# Shaping a minibinder against an AlpA family phage regulatory protein

The surface covered by this binder consisted of a hydrophobic patch between helices, a rim of charged side chains, and a stretch near the N-terminus bearing exposed isoleucine and tryptophan. It belonged to an AlpA family phage regulatory protein from Photobacterium.

Target sequence: MTDKTFDISRHISWKTDSKKLIRKSALAKSYNVCVRTIDNRIKSSKLPSPIRRNERVVGWMEDTLAEWFKNNKDL

The binder, a three-helix protein of 72 residues, met this surface mainly through helix 1, with support from helix 3.

Starting binder: SPADEEAIIIIFMMLPYRASKLEEARKKSPKKFKKYKKKFIKKIKKAIKFVKKNRNKEALRKLEKLLKVVEA

Predicted structure:
């Protein structure tokens, strides 16, 4: 009765905090690219707008990245 | 490290979306299914390599199980 793909999908869930800040360096590690590549993707709108303090990229809230990944077709 | 933990969160954040897209493609388009399956397998294998370096046994177990399901 239960869909096997559904069961596996629930096993790939990971612990999340409600408001965890995700840094540029972590995103670079997850994509296996350098930080400059992440900067270029921000500039070209291939990533959501990051939180900035003054002119410095601070990162993204976990929820922002989650929603963006959910709505984007080309990951 | 804190950056490694965050990277694991991101990896697991992206995988359910890809699984959902693969399910949709299975129903709609054999060409998209083949393409997305290949891409998904590549992403899972890269994630396994990263997690092995990080020595996170729980994440590794989940990813290896997922890979077996997708390749079946």
């Amino acid at each position: 009765m239960t869909d096997k793909t559904f069961d596996i999908s629930r096993h790939i869930s990971w612990k999340t905090d409600s408001k965890k800040l995700i840094r540029k360096s972590a995103l670079a590690k997850s994509y296996n690219v350098c930080v400059r590549t992440i900067d270029n993707r921000i500039k070209s709108s291939k990533l959501p707008s990051p939180i900035r303090r003054n002119e410095r990229v601070v990162g993204w809230m976990e929820d922002t990245l989650a929603e963006w990944f959910k709505n984007n077709k080309d990951l | 490290s804190p950056a490694d933990e965050e990277a694991i969160i991101i990896i697991f954040m992206m995988l359910p979306y890809r699984a959902s897209k693969l399910e949709e493609a299975r129903k709609k388009s054999p060409k998209k299914f083949k393409k997305y399956k290949k891409k998904f397998i590549k992403k899972i294998k890269k994630a396994i390599k990263f997690v092995k370096k990080n020595r996170n046994k729980e994440a590794l177990r989940k990813l290896e199980k997922l890979l077996k399901v997708v390749e079946a």

All structures and effects on binding described here were computed, and none was measured. Each mutant was made from, and compared with, the best design so far, called the current lead. Residues belong to the binder unless labelled as the target's.

## The hydrophobic patch and the tryptophan loop

The first mutant was I8→M/I10→W. I8 had rested on target W14, and I10 among target I22, A26, L27, S30 and F69. Predicted affinity fell, and no reliable bound arrangement emerged. Tryptophan was probably too bulky for the enclosed site, although the methionine may have contributed.

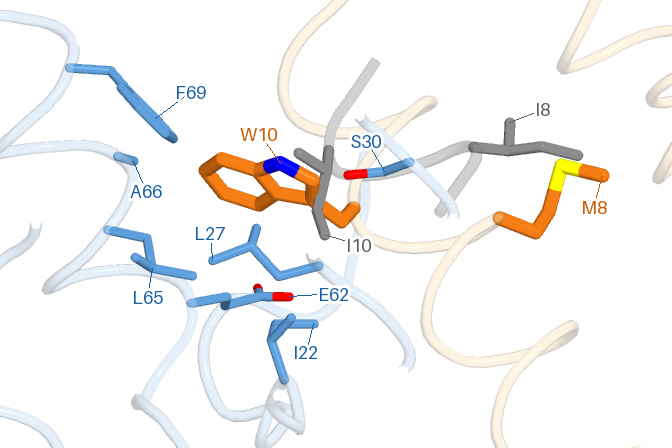
I10→W/I8→M near target I22, L27, S30 and F69, with old side chains gray, new ones orange and target residues blue. Each close-up shows one of several predicted models, with close polar atoms joined by dashes; some don't hold up in repeat predictions, and the text doesn't count them.

F12→Y/L66→K altered residues lying against target W14 and I12, respectively. This mutant was a poorer predicted binder and could not be placed with confidence. Both edits added polarity at hydrophobic contacts, where polar groups may have lost water without gaining a partner.

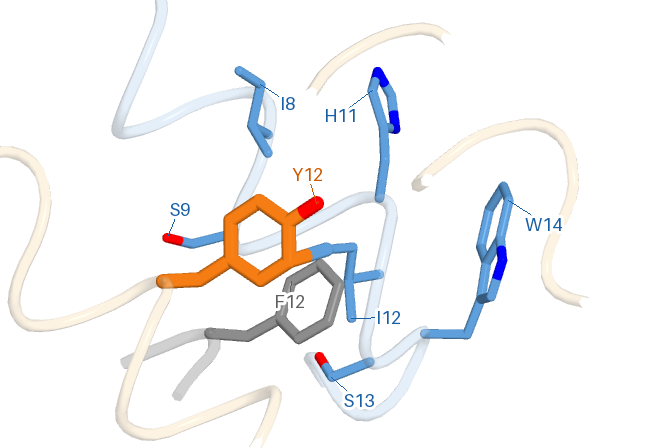
F12→Y beside target I12, S13 and W14.

P16→K/S20→K replaced a helix 1 proline that touched target I12 and a serine with no consistent partner. Predicted affinity rose sharply, and this mutant became the current lead. K16 kept the contact with target I12, while K20 only grazed target S9. Proline lacks the backbone NH used in helical hydrogen bonds, so its removal may have steadied the helix, but neither edit was tested alone.

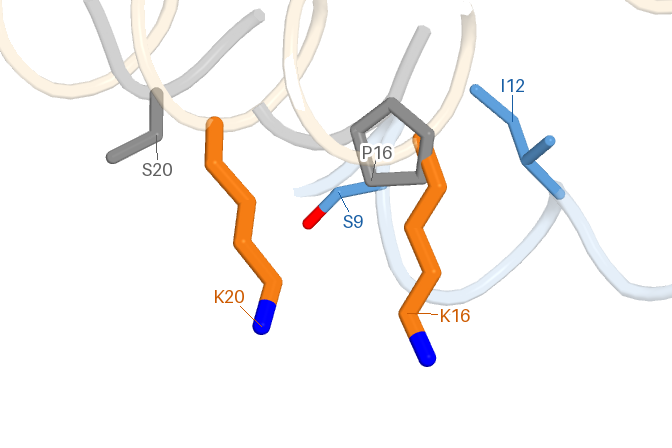
P16→K/S20→K with target S9 and I12.

## The polar rim and aromatic contacts

In A7→M/E23→I, the alanine had lain against target K29 and S30. The glutamate had touched target F6 and D7 and hydrogen-bonded to target I8 and S9. The predicted effect was strongly negative. I23 merely touched target I8, M7 met target A26 and K29, and D4 lost its salt bridge to target K29. Losing these polar bonds probably outweighed any relief of repulsion between E23 and target D7.

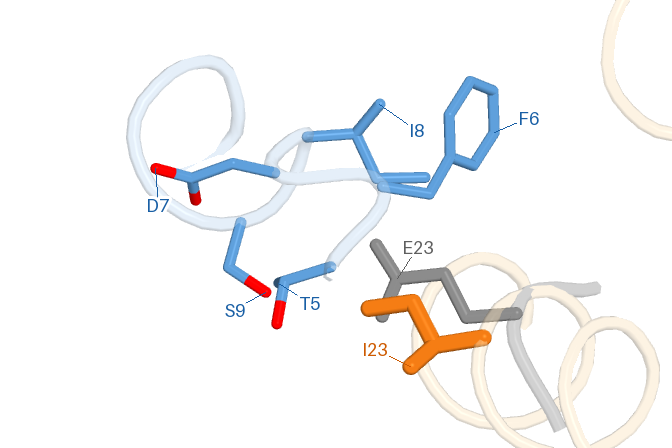
E23→I alongside target F6, D7, I8 and S9.

E6→K/F12→Y reversed a charge that had paired with target R23 and added a hydroxyl to the ring on target W14. Predicted affinity fell. K6 hydrogen-bonded to the backbone of target L21, and Y12 touched target I12 and W14. The lost salt bridge was a plausible cause, though Y12 had also appeared in an earlier setback.

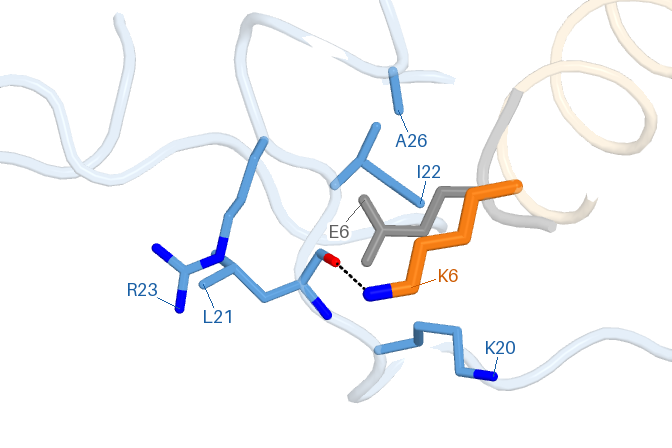
E6→K among target K20, L21, I22 and R23.

Y17→L/N56→Y changed a tyrosine on target F69 and K70 and a loop asparagine on target W14. The result was a poorer predicted binder. L17 kept those neighbours and reached target L75, but Y56 found no lasting partner, and I10 withdrew from target L65 and F69. Looser packing at either site could have been responsible.

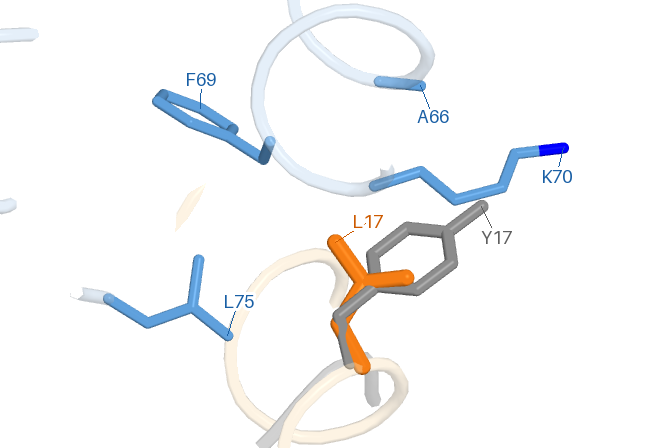
Y17→L facing target A66, F69, K70 and L75.

K27→V/E58→Q removed charges from residues that brushed target F6 and rested on target W14, respectively. Predicted affinity was essentially unchanged, and the current lead stayed. V27 made no regular contact, while Q58 remained on the tryptophan, suggesting that this contact did not require a charge.

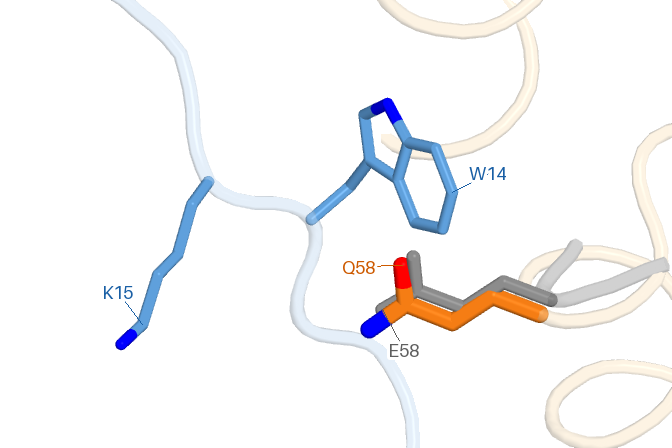
E58→Q next to target W14 and K15.

## The centre and flanks of helix 1

I9→L/I10→F changed adjacent isoleucines. I9 had touched target W14, K20 and E62, and I10 had sat among target I22, L27, S30, L65 and F69. Predicted affinity fell steeply. F10 exchanged target I22 for target Y31, L9 picked up target I22, and nearby rim contacts disappeared. The ring may have fitted only by shifting the helix.

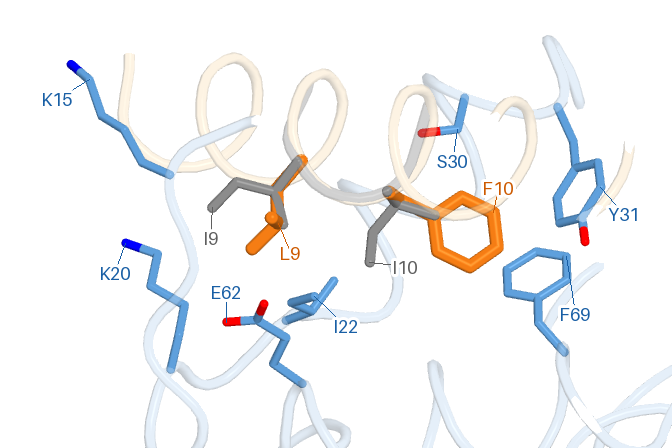
I10→F/I9→L with target K20, I22, Y31 and F69.

Both residues replaced in L15→Y/K16→R had leaned on target I12. The predicted effect was negative. R16 held that contact, but Y15 scarcely made it, and E23 lost a hydrogen bond to target S9. Leucine perhaps matched the aliphatic surface better than a broad ring did.

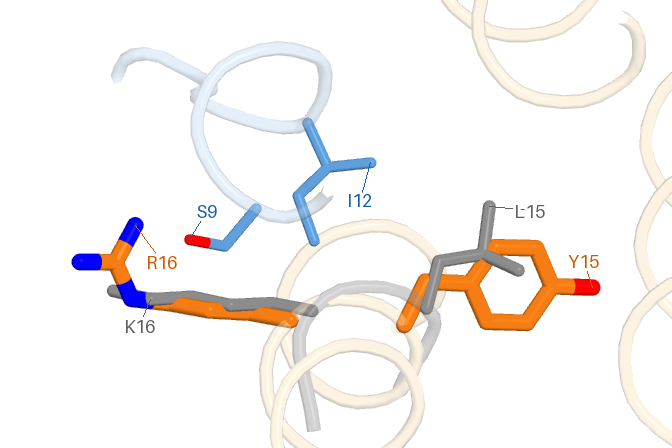
K16→R/L15→Y near target S9 and I12.

K21→R/V69→A involved a lysine hydrogen-bonded to the backbone of target K73 and a valine just reaching target I8. Predicted affinity held level, and neither edit was kept. R21 preserved the bond and added target L75, while A69 skimmed target H11. Trimming such a marginal contact apparently cost little.

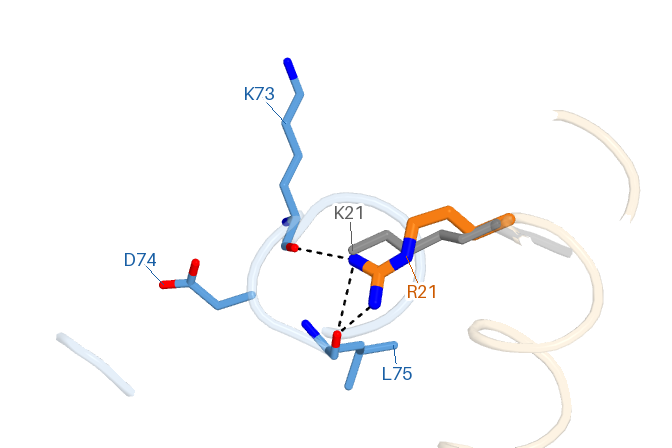
K21→R beside target K73, D74 and L75.

In R26→F/F50→L, the arginine had formed a salt bridge with target D3 and touched target F6, while the helix 2 phenylalanine had rested on target K29. This was a poorer predicted binder. F26 lay along target K4, T5 and F6, and L50 hardly reached target K29. The new packing seemingly failed to repay the lost charge pair and thinner helix 2 contact.

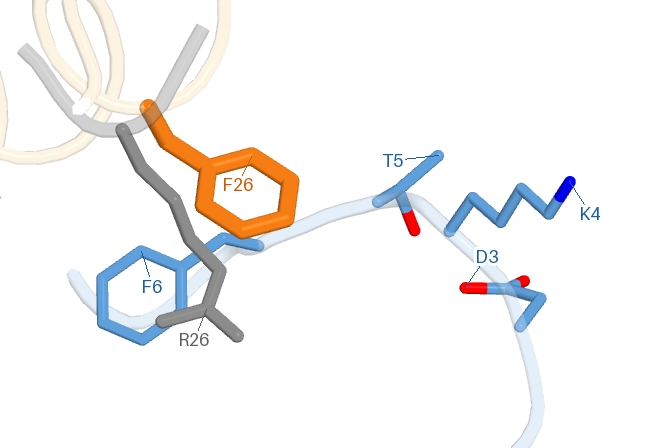
R26→F with target D3, K4, T5 and F6.

## Helix 3 and the patch around target F69

Y17→D/K62→Q replaced the ring on target F69 and K70 and a lysine that touched target W14 and bonded to the backbone of target S13. Predicted affinity fell greatly, leaving no trustworthy model of the complex. A short, charged side chain probably suited the hydrophobic patch badly, though its effect was not isolated.

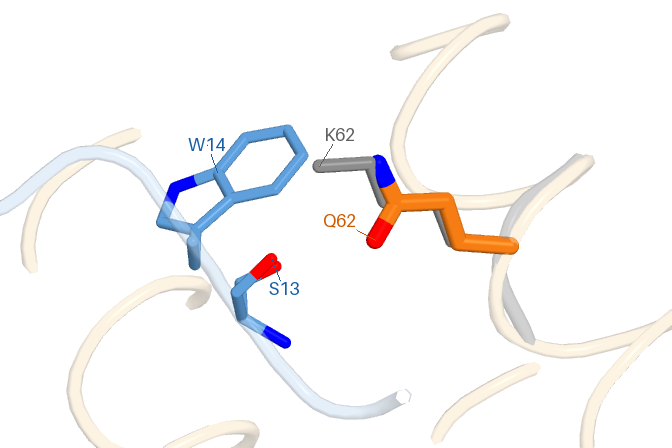
K62→Q laid onto the current lead's pose, beside target S13 and W14.

K46→Q/V69→L changed a helix 2 lysine with no persistent target contact and the valine at the edge of target I8. Predicted affinity rose, and both edits joined K16 and K20 in the current lead. L69 settled against target I8 and H11, and K20 closed on target S9. Since Q46 remained without a partner, leucine's longer reach was the likelier explanation.

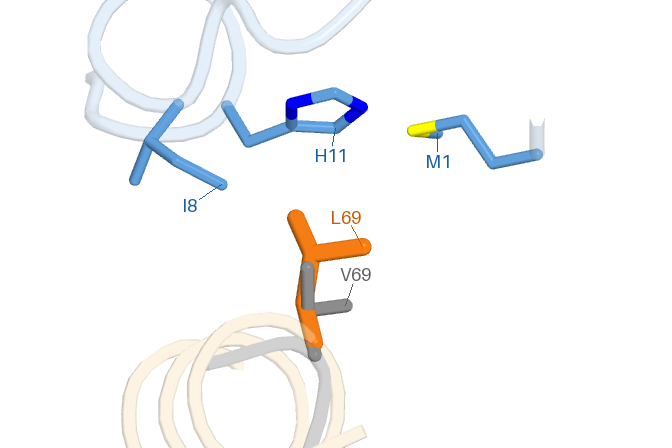
V69→L near target M1, I8 and H11.

Before the edits M14→L/F50→D, the methionine had spanned target S30, Y31, F69 and L75, and the phenylalanine had touched target K29. The mutant was a much poorer predicted binder. L14 retained only target Y31 and F69, while D50 hydrogen-bonded to target N32. Branched leucine may have been unable to follow the surface as flexible methionine did, and losing the ring may have added to the cost.

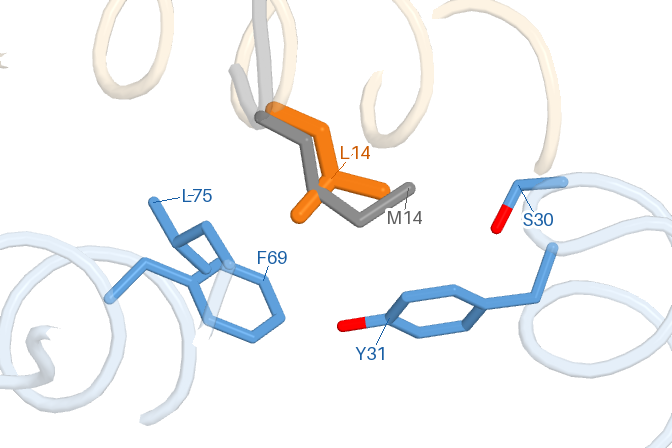
M14→L among target S30, Y31, F69 and L75.

I10→F/Y17→F enlarged the isoleucine in the hydrophobic patch and removed the hydroxyl from the ring on target A66, F69 and K70. The predicted effect was strongly negative. F17 kept the same neighbours, whereas F10 again traded target I22 for target Y31, and E6 and A7 lost rim contacts. This recurring pattern pointed to crowding at position 10.

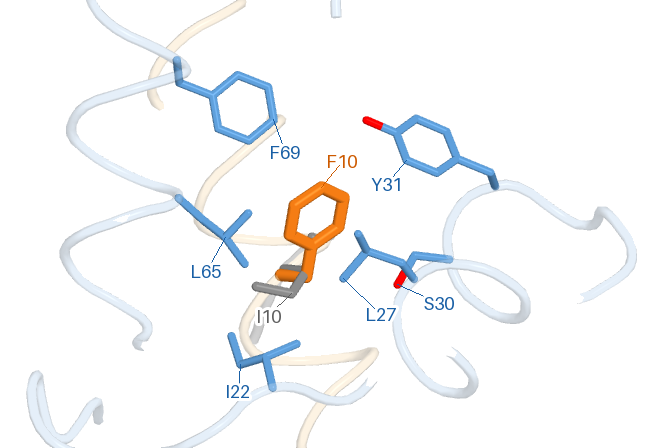
I10→F surrounded by target I22, L27, Y31, L65 and F69.

## The margins of the hydrophobic patch

I9→T/K62→L altered the isoleucine on target K20 and E62 and the lysine on target S13 and W14. The predicted effect was neutral, so the current lead stood. T9 made only glancing contacts, and L62 stayed on target W14 without the backbone hydrogen bond. Neither original side chain appeared essential.

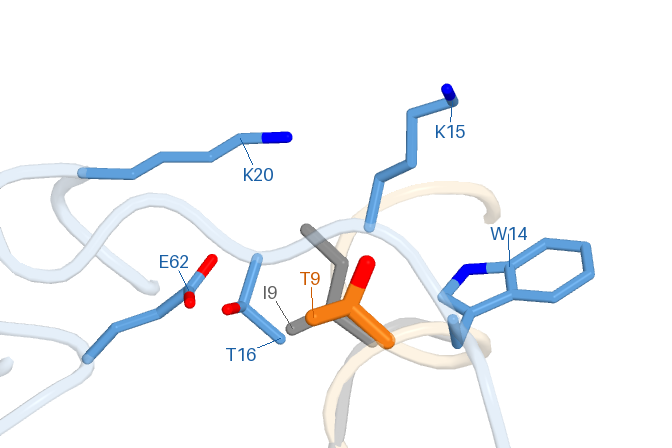
I9→T with target W14, K15, T16, K20 and E62.

In A7→L/Y17→N, the alanine had fitted against target A26, K29 and S30, and the tyrosine against target A66, F69 and K70. A large fall in predicted affinity followed. N17 only brushed the target, L7 lost target A26, and D4 lost its salt bridge, although R18 gained one with target D74. Crowding at position 7 and lost packing at position 17 were both plausible causes.

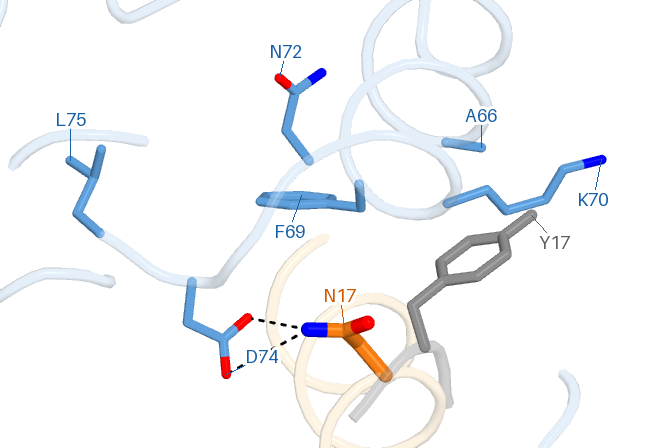
Y17→N near target F69, K70, N72 and D74.

I9→A/A19→G shortened a residue on target K20 and E62 and another on target I8 and S9. Predicted affinity fell. Both replacements made only faint contact, so reduced packing was a likely reason, perhaps compounded by glycine's tendency to loosen helices.

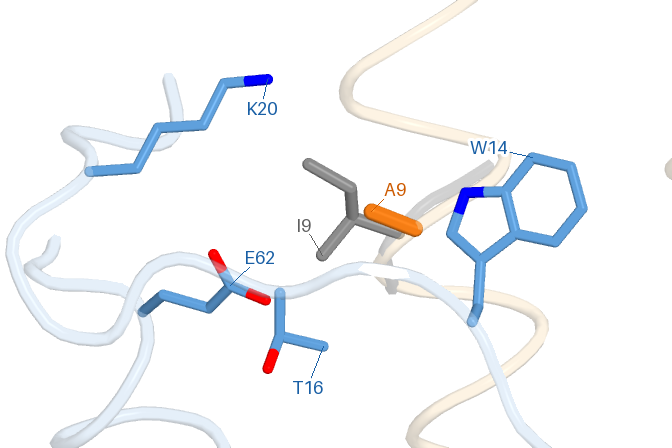
I9→A beside target W14, T16, K20 and E62.

A3→L/K62→F replaced an alanine on target A26 and K29 and the lysine on target S13 and W14. The predicted effect was negative. L3 added target R23 and S25, F62 moved to target H11 and I12, and E6 and A7 lost some packing. With gains and losses mixed, the contacts offered no clear explanation.

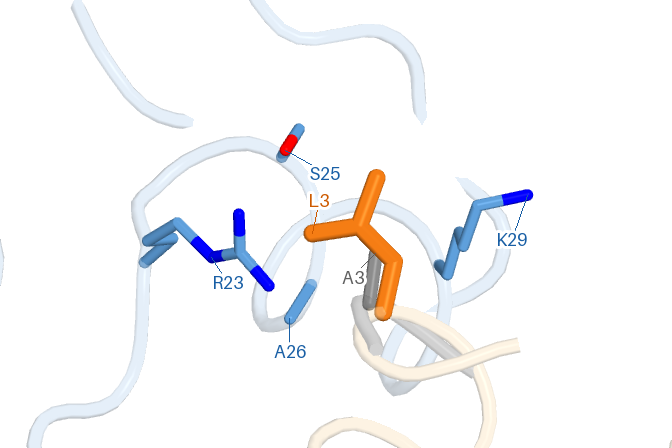
A3→L facing target R23, S25, A26 and K29.

## The whole interface

The best design carried P16→K/S20→K/K46→Q/V69→L. It was a far better predicted binder than the starting design, and its interface was modelled with confidence.

Final binder: SPADEEAIIIIFMMLKYRAKKLEEARKKSPKKFKKYKKKFIKKIKQAIKFVKKNRNKEALRKLEKLLKLVEA

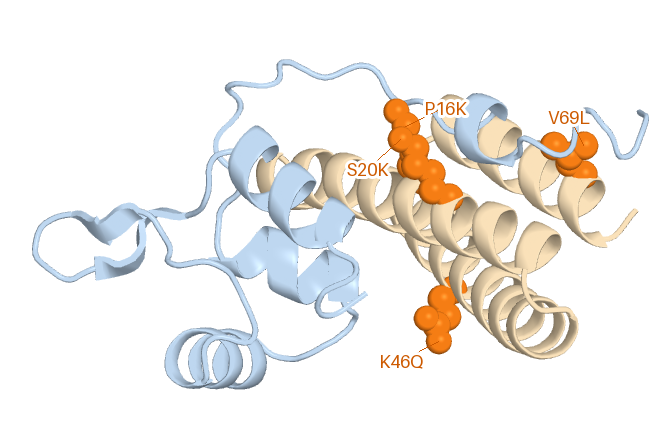
The final complex, with the target pale blue, the binder pale orange and side chains that differ from the start as orange spheres.

The predictions favored a proline-free middle of helix 1 and closely fitted side chains on the patch around target F69: isoleucine at 10, methionine at 14 beside the unvaried M13, and an aromatic ring at 17. Along target I8, H11, I12 and W14, they favored hydrophobic F12, L15, L66 and L69, with lysines at 16 and 20. At the edges, they favored complementary polar groups: D4 with target K29, E6 with target R23, R26 with target D3, and E23 hydrogen-bonded to target I8 and S9. Positions 21, 27 and 58 tolerated the replacements tried, and positions 9 and 62 accepted some.

Because the edits came in pairs, these individual preferences remained inferences. Taken together, the predictions argued against aromatic bulk at 10, large side chains at 7, short polar ones at 17, and the exchange of peripheral salt bridges or hydrogen-bond networks for extra hydrophobic surface.